# A minibinder against a Cro/C1-type helix-turn-helix domain

A phenylalanine near the end of a helix is the landmark of this site on the target, a Cro/C1-type helix-turn-helix domain protein. Around it lie leucine, isoleucine, threonine, tyrosine and cysteine side chains, with charged residues nearby.

Target sequence: MNKFKKMRFKTSLNQTDLAKILDIKLPTYSSYEQGKREPKLENLKKIATFYCIPLDELVGYEFDEDVYQYYQEKLKRYTHDDNR

Starting binder, 81 residues: SERERARRELRQILAEVEAAGPKDFAALKRASTKLRRQLKRNGIAKSDLDDLAKIVKAVVEGDAKALNKAMKKLIRKLLAQ

The two are predicted to dock like this:
């Protein structure tokens, strides 16, 4: 089952009401659940915002976690030094 | 009761929105997350769809003034019921 359909089925919302909340035309939203069209970034942000999930989770994006943690620690050191 | 608990949650969220004012986007965004979760738990009425759409838009755009206004309008309407 398509992930957009799965997420909506965890709510009590039909497609019409969800499309209204997202301010997306119903045929466009319906095409996302059918897998006929991928949402543009603007609509991905609305969907992620409504469901309260990270955009990375919504689109299934992964990156190297070890590299991320390394640079986050390095960034914190720069921020700390700047506040001195 | 569940209704009394839901109304207390709404009053708490309203207090956070009022304390944040129209400029503290981070606080307003946190309050909006609480409201969206509470509405999803309790069901979203058709009469609230447009107001919820304005909240979602304001969060995406980072528009603190619009978010503050839309949040107060919806919560006050819910508490008046």
């Amino acid at each position: 089952m398509n992930k957009f359909k799965k997420m909506r089925f965890k709510t009590s919302l039909n497609q019409t009401d969800l499309a209204k909340i997202l301010d997306i035309k119903l045929p466009t939203y319906s095409s996302y659940e059918q897998g006929k069209r991928e949402p543009k970034l603007e609509n991905l942000k609305k969907i992620a915002t409504f469901y309260c999930i990270p955009l990375d989770e919504l689109v299934g994006y992964e990156f190297d976690e070890d590299v991320y943690q390394y640079y986050q620690e390095k960034l914190k050191r720069y921020t700390h030094d700047d506040n001195r | 009761s569940e209704r009394e608990r839901a109304r207390r949650e709404l009053r708490q969220i309203l207090a956070e929105v009022e304390a944040a004012g129209p400029k503290d986007f981070a606080a307003l965004k946190r309050a909006s997350t609480k409201l969206r979760r509470q509405l999803k738990r309790n069901g979203i009425a058709k009469s609230d769809l447009d107001d919820l759409a304005k909240i979602v838009k304001a969060v995406v755009e980072g528009d603190a003034k619009a978010l503050n206004k839309a949040m107060k309008k919806l919560i006050r309407k819910l508490l008046a019921q």

The binder meets the target with its second helix, its third helix and the loop between them. Each trial makes substitutions in the best design so far and is compared with it. All structures and binding effects here come from computation, not from measurement.

## Trial 1: Arg11Glu and Lys40Met

Arg11Glu with Lys40Met is predicted to stabilize binding. Binder position 11, in the first helix, has no lasting target contact with either residue. In the second helix, Met40 gives up the lysine's hydrogen bond to the backbone of target Phe50 but lies against both Phe50 and Tyr51, and binder Arg36 also reaches Phe50. An uncharged side chain may suit these aromatic rings, though the two substitutions cannot be credited separately. Both are carried forward.

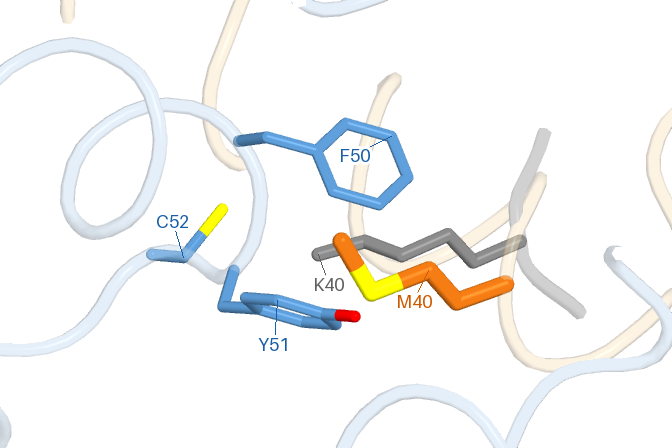
Lys40Met beside target Phe50, Tyr51 and Cys52, with the old side chain in gray, the new one in orange and target residues in blue. The close-ups each come from a single predicted structure, whose polar contacts are dashed; the discussion ignores those that don't recur across predictions.

## Trial 2: Ala53Trp

Predicted binding after Ala53Trp is far worse than that of the best design so far. Ala53, in the binder's third helix, rests against target Ile21, whereas the tryptophan variant has no reliable bound arrangement. The helix probably sits too close to the target here to admit a large ring. Alanine stays.

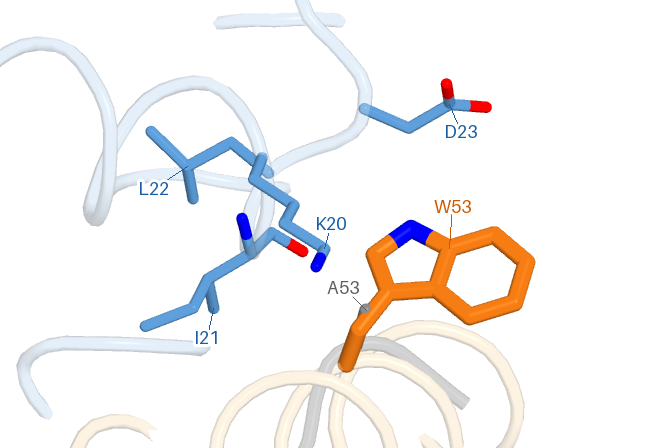
Ala53Trp near target Lys20, Ile21, Leu22 and Asp23.

## Trial 3: Leu49Gly and Asp50Pro

Leu49Gly with Asp50Pro counts as a heavy loser for predicted binding. In the third helix, binder Leu49 covers target Asp17, Lys20 and Ile21, while Asp50 forms a salt bridge with Lys20. The variant cannot be placed on the target with confidence. Both side-chain interactions are removed, and glycine and proline tend to unsettle helices, so several causes are plausible. Neither is kept.

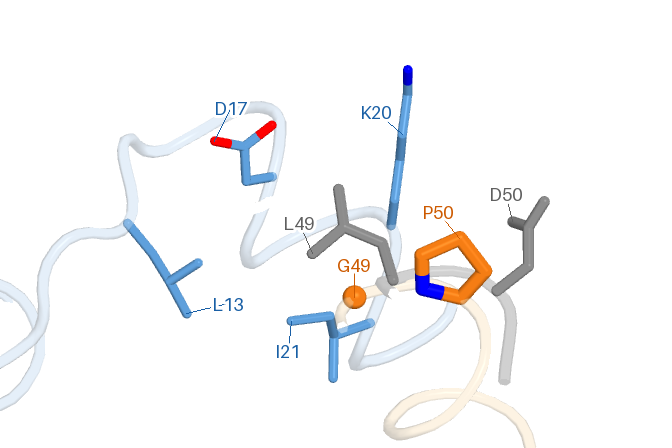
Leu49Gly and Asp50Pro near target Leu13, Asp17, Lys20 and Ile21.

## Trial 4: Ala26Glu and Met40His

For Ala26Glu with Met40His, the computed verdict is stabilizing for binding. Binder position 26, in the second helix, stays clear of the target. His40 keeps the contacts with target Phe50 and Tyr51 and restores the hydrogen bond to the Phe50 backbone. Elsewhere, binder Val56 gains target Lys46, while binder Thr33 and Arg36 loosen from target Cys52 and Phe50, respectively. A ring that both packs and donates a hydrogen bond is a plausible advantage, but Glu26 may contribute. Both are carried forward.

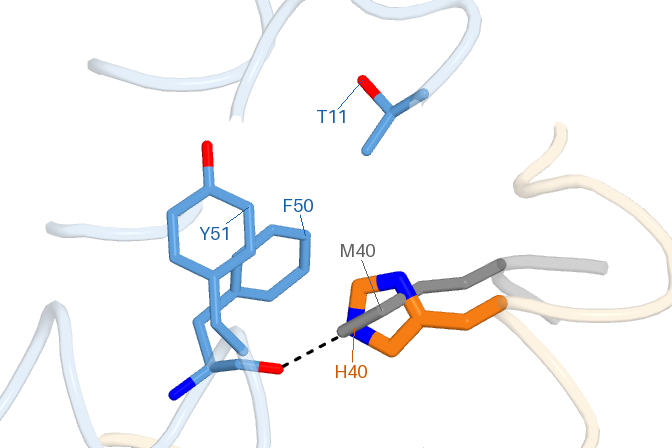
Met40His beside target Thr11, Phe50 and Tyr51.

## Trial 5: Ile44Trp

With Ile44Trp, modelled binding falls far below that of the best design so far. From the binder's loop, Ile44 touches target Leu13 and Phe50. Tryptophan keeps these and adds Thr11, but binder Leu49 loses target Lys20. The larger ring may displace the neighboring helix despite its own extra reach. Isoleucine stays.

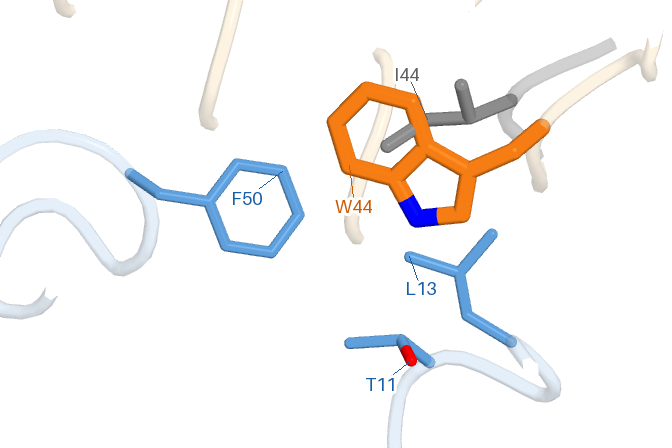
Ile44Trp beside target Thr11, Leu13 and Phe50.

## Trial 6: Asp50Tyr and Val56Pro

Asp50Tyr with Val56Pro comes out as a major predicted loss for binding. Binder Asp50 pairs with target Lys20, and binder Val56 nestles against target Lys46, Thr49 and Phe50. No dependable complex emerges for the variant. Tyrosine lacks the charge for the salt bridge, and proline in the middle of the third helix could kink it. Both are dropped.

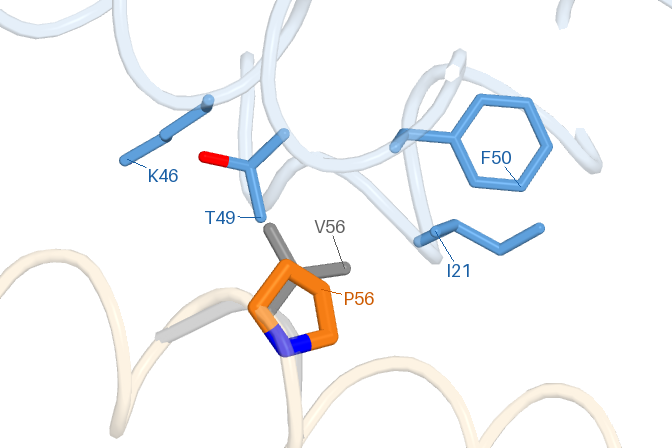
Val56Pro, laid onto the earlier design's pose, near target Ile21, Lys46, Thr49 and Phe50.

## Trial 7: Lys46Phe and Asp50Gly

Lys46Phe with Asp50Gly is predicted to destabilize binding severely. Early in the third helix, binder Lys46 and Asp50 form salt bridges with target Asp17 and Lys20, respectively. With both replaced, the binder's placement becomes uncertain. This edge of the site seems to favor complementary charges, although glycine may also weaken the helix. The charged residues stay.

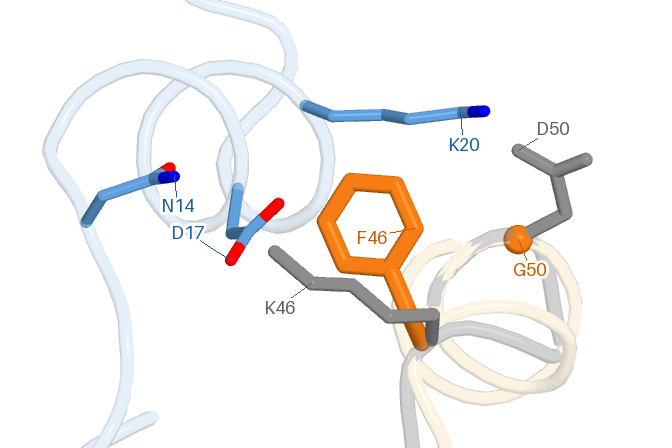
Lys46Phe and Asp50Gly, laid onto the earlier design's pose, near target Asn14, Asp17 and Lys20.

## Trial 8: Thr33Lys and Val60Ile

Binding after Thr33Lys and Val60Ile is expected to be far worse than that of the best design so far. Either residue at binder position 33, in the second helix, only grazes target Cys52. Ile60, in the third helix, meets target Lys45, Lys46 and Thr49 as valine does. However, binder Leu49 loses target Lys20 and binder Val56 loses target Lys46. Added bulk may shift the helix, but these small changes do not fully explain so large a drop. Neither is kept.

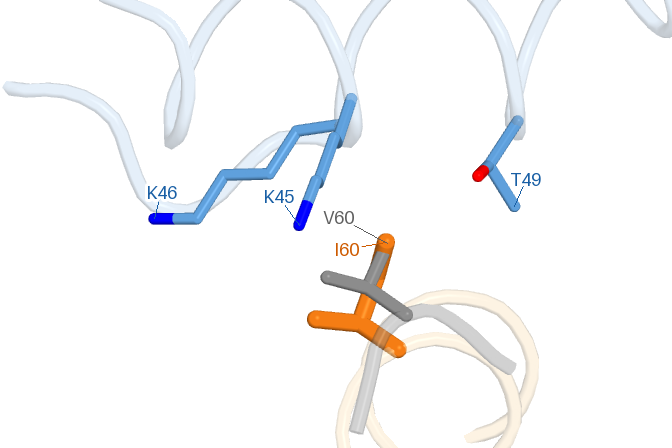
Val60Ile beside target Lys45, Lys46 and Thr49.

## Trial 9: Leu52Ile and Val59Leu

Leu52Ile with Val59Leu rates as neutral for predicted binding. In the binder's third helix, position 52 still touches target Ile21 and Phe50, and position 59 still touches target Thr49. These modest aliphatic exchanges appear to preserve the fit without improving it, and they are not carried forward.

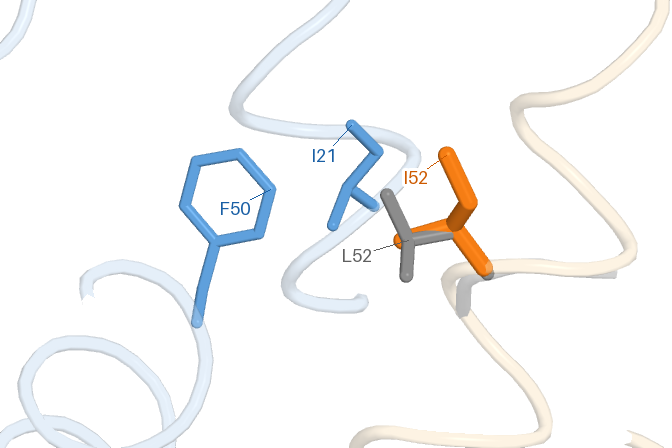
Leu52Ile beside target Ile21 and Phe50.

## Trial 10: Arg36Met and Val60Leu

The computed verdict on Arg36Met with Val60Leu is neutral for binding. In the second helix, Met36 trades the arginine's hydrogen bond to the backbone of target Thr49 for side-chain contact with Thr49 and Phe50. It keeps target Cys52, which binder Thr33 now also meets. Leu60 keeps target Lys45 and Lys46 but loses Thr49, and binder Val56 loses target Lys46 and Phe50. Gains on one helix may offset losses on the other. Neither is kept.

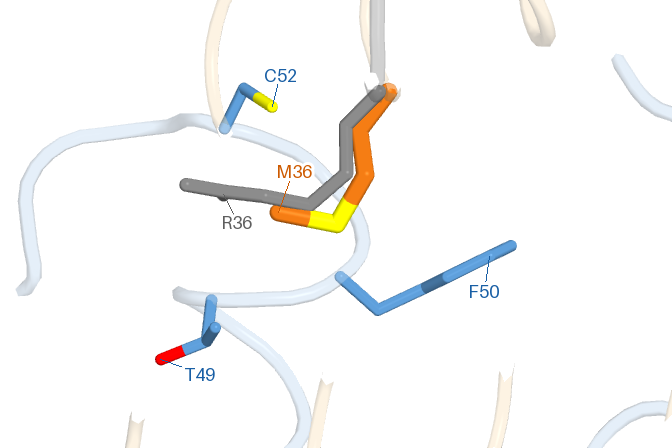
Arg36Met beside target Thr49, Phe50 and Cys52.

## Trial 11: Ala45Ser

Predicted binding after Ala45Ser is on par with that of the best design so far. Neither residue at this binder loop position engages the target steadily, so the added hydroxyl seems to have little to offer. Alanine stays.

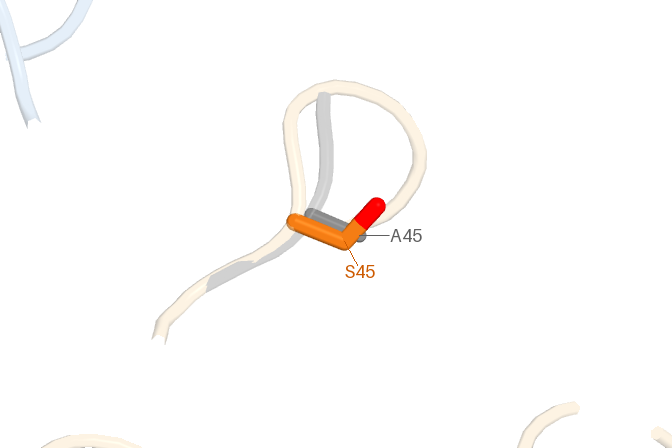
Ala45Ser, with no target residue close enough to be drawn.

## Trial 12: Asp50Lys and Leu52Trp

Asp50Lys with Leu52Trp loses by a wide margin in predicted binding. The original binder residues pair with target Lys20 and lie against target Ile21 and Phe50, respectively, but the variant finds no convincing position on the target. Lysine would face a like charge, and tryptophan may overfill the leucine's space. Either could be responsible, and both are dropped.

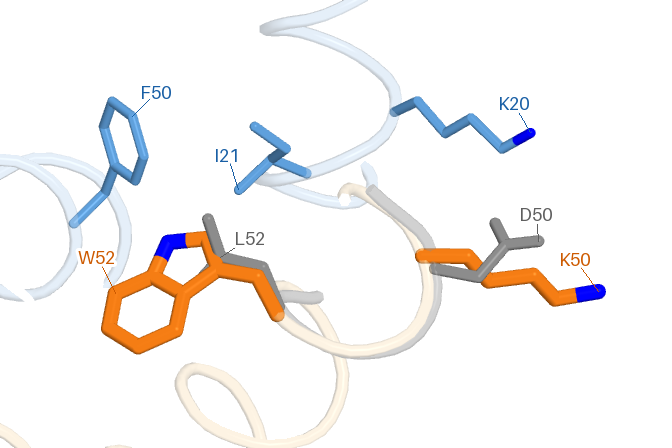
Asp50Lys and Leu52Trp, laid onto the earlier design's pose, near target Lys20, Ile21 and Phe50.

## Trial 13: Leu10Ala

Leu10Ala is modelled as neutral for binding. The position lies in the binder's first helix and has no persistent target contact before or after, which fits the outcome. Leucine stays.

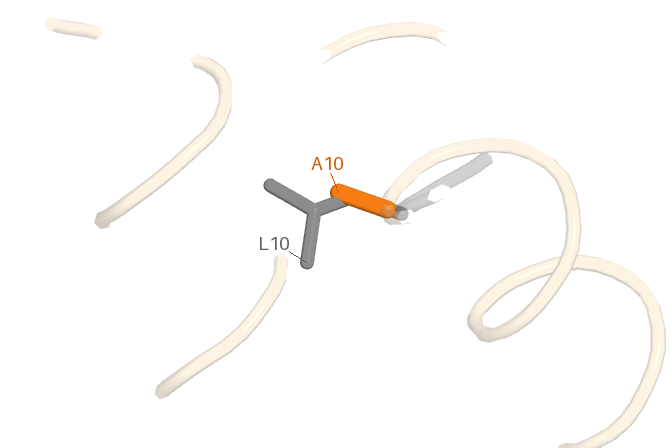
Leu10Ala, with no target residue near enough to be drawn.

## Trial 14: Leu52Phe and Val60Ile

After Leu52Phe and Val60Ile, computed binding is far weaker than that of the best design so far. Binder Phe52 keeps target Phe50 but loses Ile21, and Ile60 loses target Lys45. Binder Leu49 shifts from target Lys20 to Leu13, binder Ile44 leaves Leu13, and binder Lys46 no longer lies snugly against target Asp17. Such scattered changes suggest that the larger side chains reseat the third helix. Neither is kept.

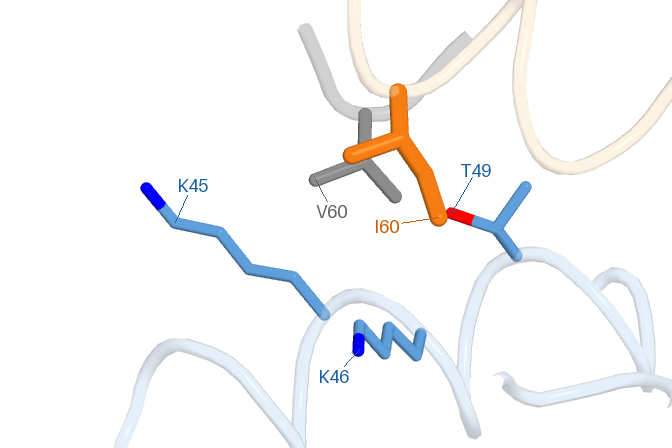
Val60Ile near target Lys45, Lys46 and Thr49.

## Trial 15: His40Arg

His40Arg ranks as a large predicted loss for binding. Binder Arg40 still touches target Phe50 and Tyr51, but its hydrogen bond goes to the backbone of Tyr51 instead of Phe50. The starting lysine bonds to Phe50 too, yet gives way to methionine, so that bond is unlikely to be the whole explanation. Long, positively charged side chains may suit this aromatic spot poorly. Histidine stays.

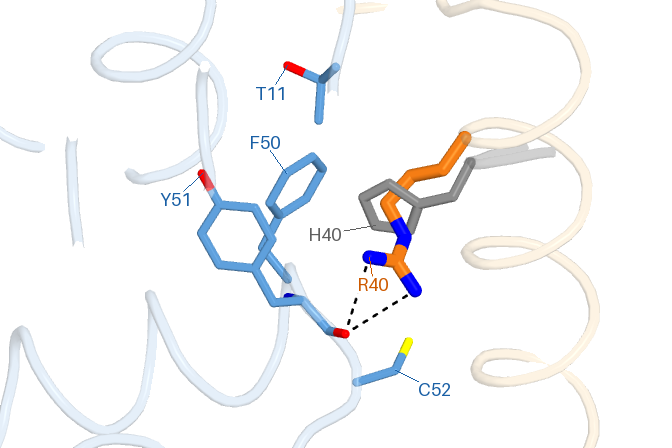
His40Arg near target Thr11, Phe50, Tyr51 and Cys52.

## Trial 16: Arg36Ile

Arg36Ile is predicted to stabilize binding. Binder Ile36 gives up the hydrogen bond to the backbone of target Thr49 and lies against Phe50 as well as Cys52. Binder Thr33 also settles onto Cys52, although binder Val56 loses Phe50. Nonpolar packing appears to be worth more here than the hydrogen bond. Methionine makes similar contacts in trial 10, where Val60Leu may mask a benefit. Ile36 is carried forward.

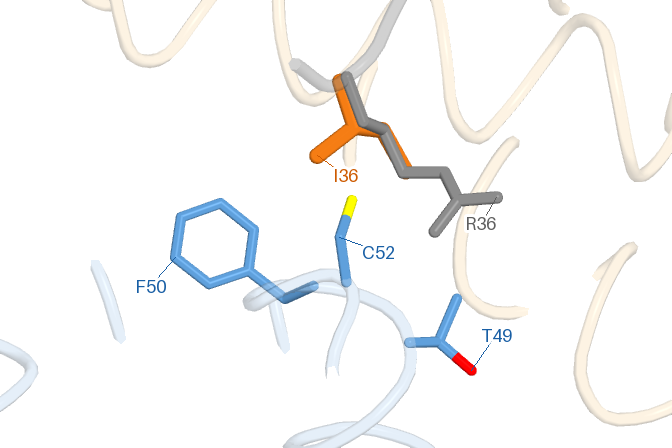
Arg36Ile beside target Thr49, Phe50 and Cys52.

## Trial 17: Ile44Glu and Val60Ile

Expected binding after Ile44Glu and Val60Ile is far worse than that of the best design so far. Binder Glu44 loses the contacts with target Leu13 and Phe50, a nonpolar patch that probably disfavors a carboxylate. Ile60 keeps target Lys45 and Lys46, but binder Val56 loses target Lys46 and Thr49. Binder Arg37 gains a hydrogen bond to the backbone of target Cys52 and binder Lys46 reaches Leu13, evidently without compensating. Both substitutions are dropped.

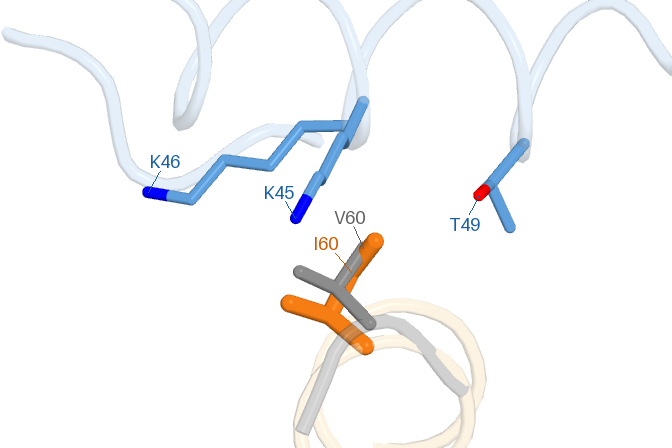
Val60Ile next to target Lys45, Lys46 and Thr49.

## Trial 18: Ile44Leu and Lys46Arg

Ile44Leu with Lys46Arg is a loser for predicted binding. Binder Leu44 still touches target Leu13 and Phe50, and binder Arg46 retains the salt bridge with target Asp17. The contacts do not explain the decline, and neither substitution is kept.

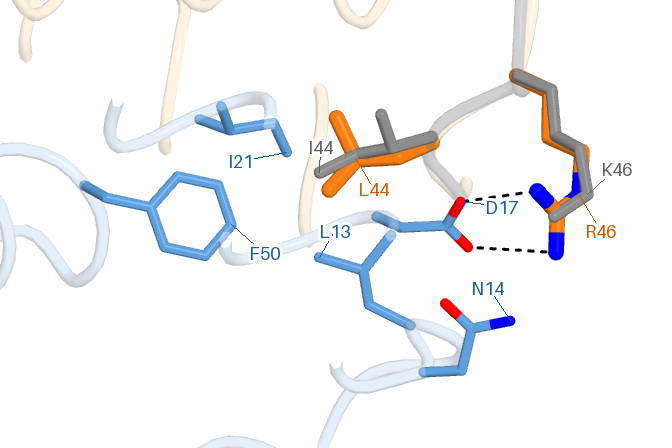
Ile44Leu and Lys46Arg near target Leu13, Asn14, Asp17, Ile21 and Phe50.

## The resulting design

The best design overall comes from trial 16 and differs from the start by Arg11Glu, Ala26Glu, Arg36Ile and Lys40His. Its predicted binding is far better than that of the starting binder, and its interface is modelled with confidence.

Final sequence: SERERARRELEQILAEVEAAGPKDFEALKRASTKLIRQLHRNGIAKSDLDDLAKIVKAVVEGDAKALNKAMKKLIRKLLAQ

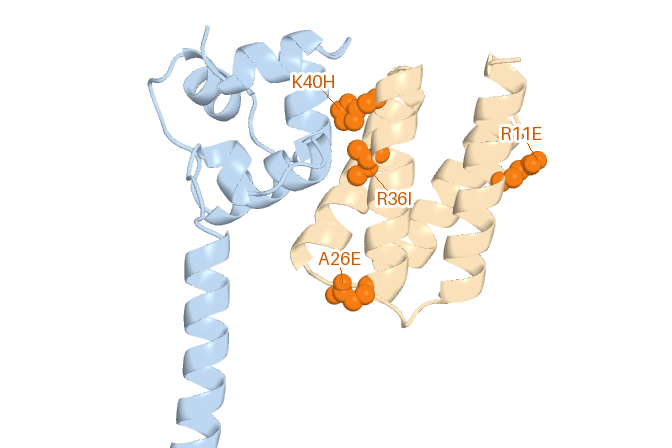
The whole final complex, with the target in pale blue, the binder in pale orange and side chains that differ from the start as orange spheres.

## What this target wants from a binder

The predictions favor compact, largely nonpolar side chains around target Phe50. On the binder, that means isoleucine at 36 against target Phe50 and Cys52, histidine at 40 against Phe50 and Tyr51 with a backbone hydrogen bond, and isoleucine at 44 against Leu13 and Phe50. Arginine at 36 or 40 and tryptophan at 44 are disfavored, as is glutamate at 44 in the pairing tried.

Along the third helix, they favor binder Leu49, an aliphatic residue at 52 and a small Ala53 over target Ile21, with valines at 56, 59 and 60 along the target's Lys45 to Thr49 stretch. Binder Lys46 and Asp50 supply opposite charges for target Asp17 and Lys20.

The choices to avoid are aromatic bulk at binder positions 52 and 53, proline or glycine in this helix, loss of Asp50 and isoleucine at 60. Each appears only in variants with far worse predicted binding, though only Ala53Trp is tested alone.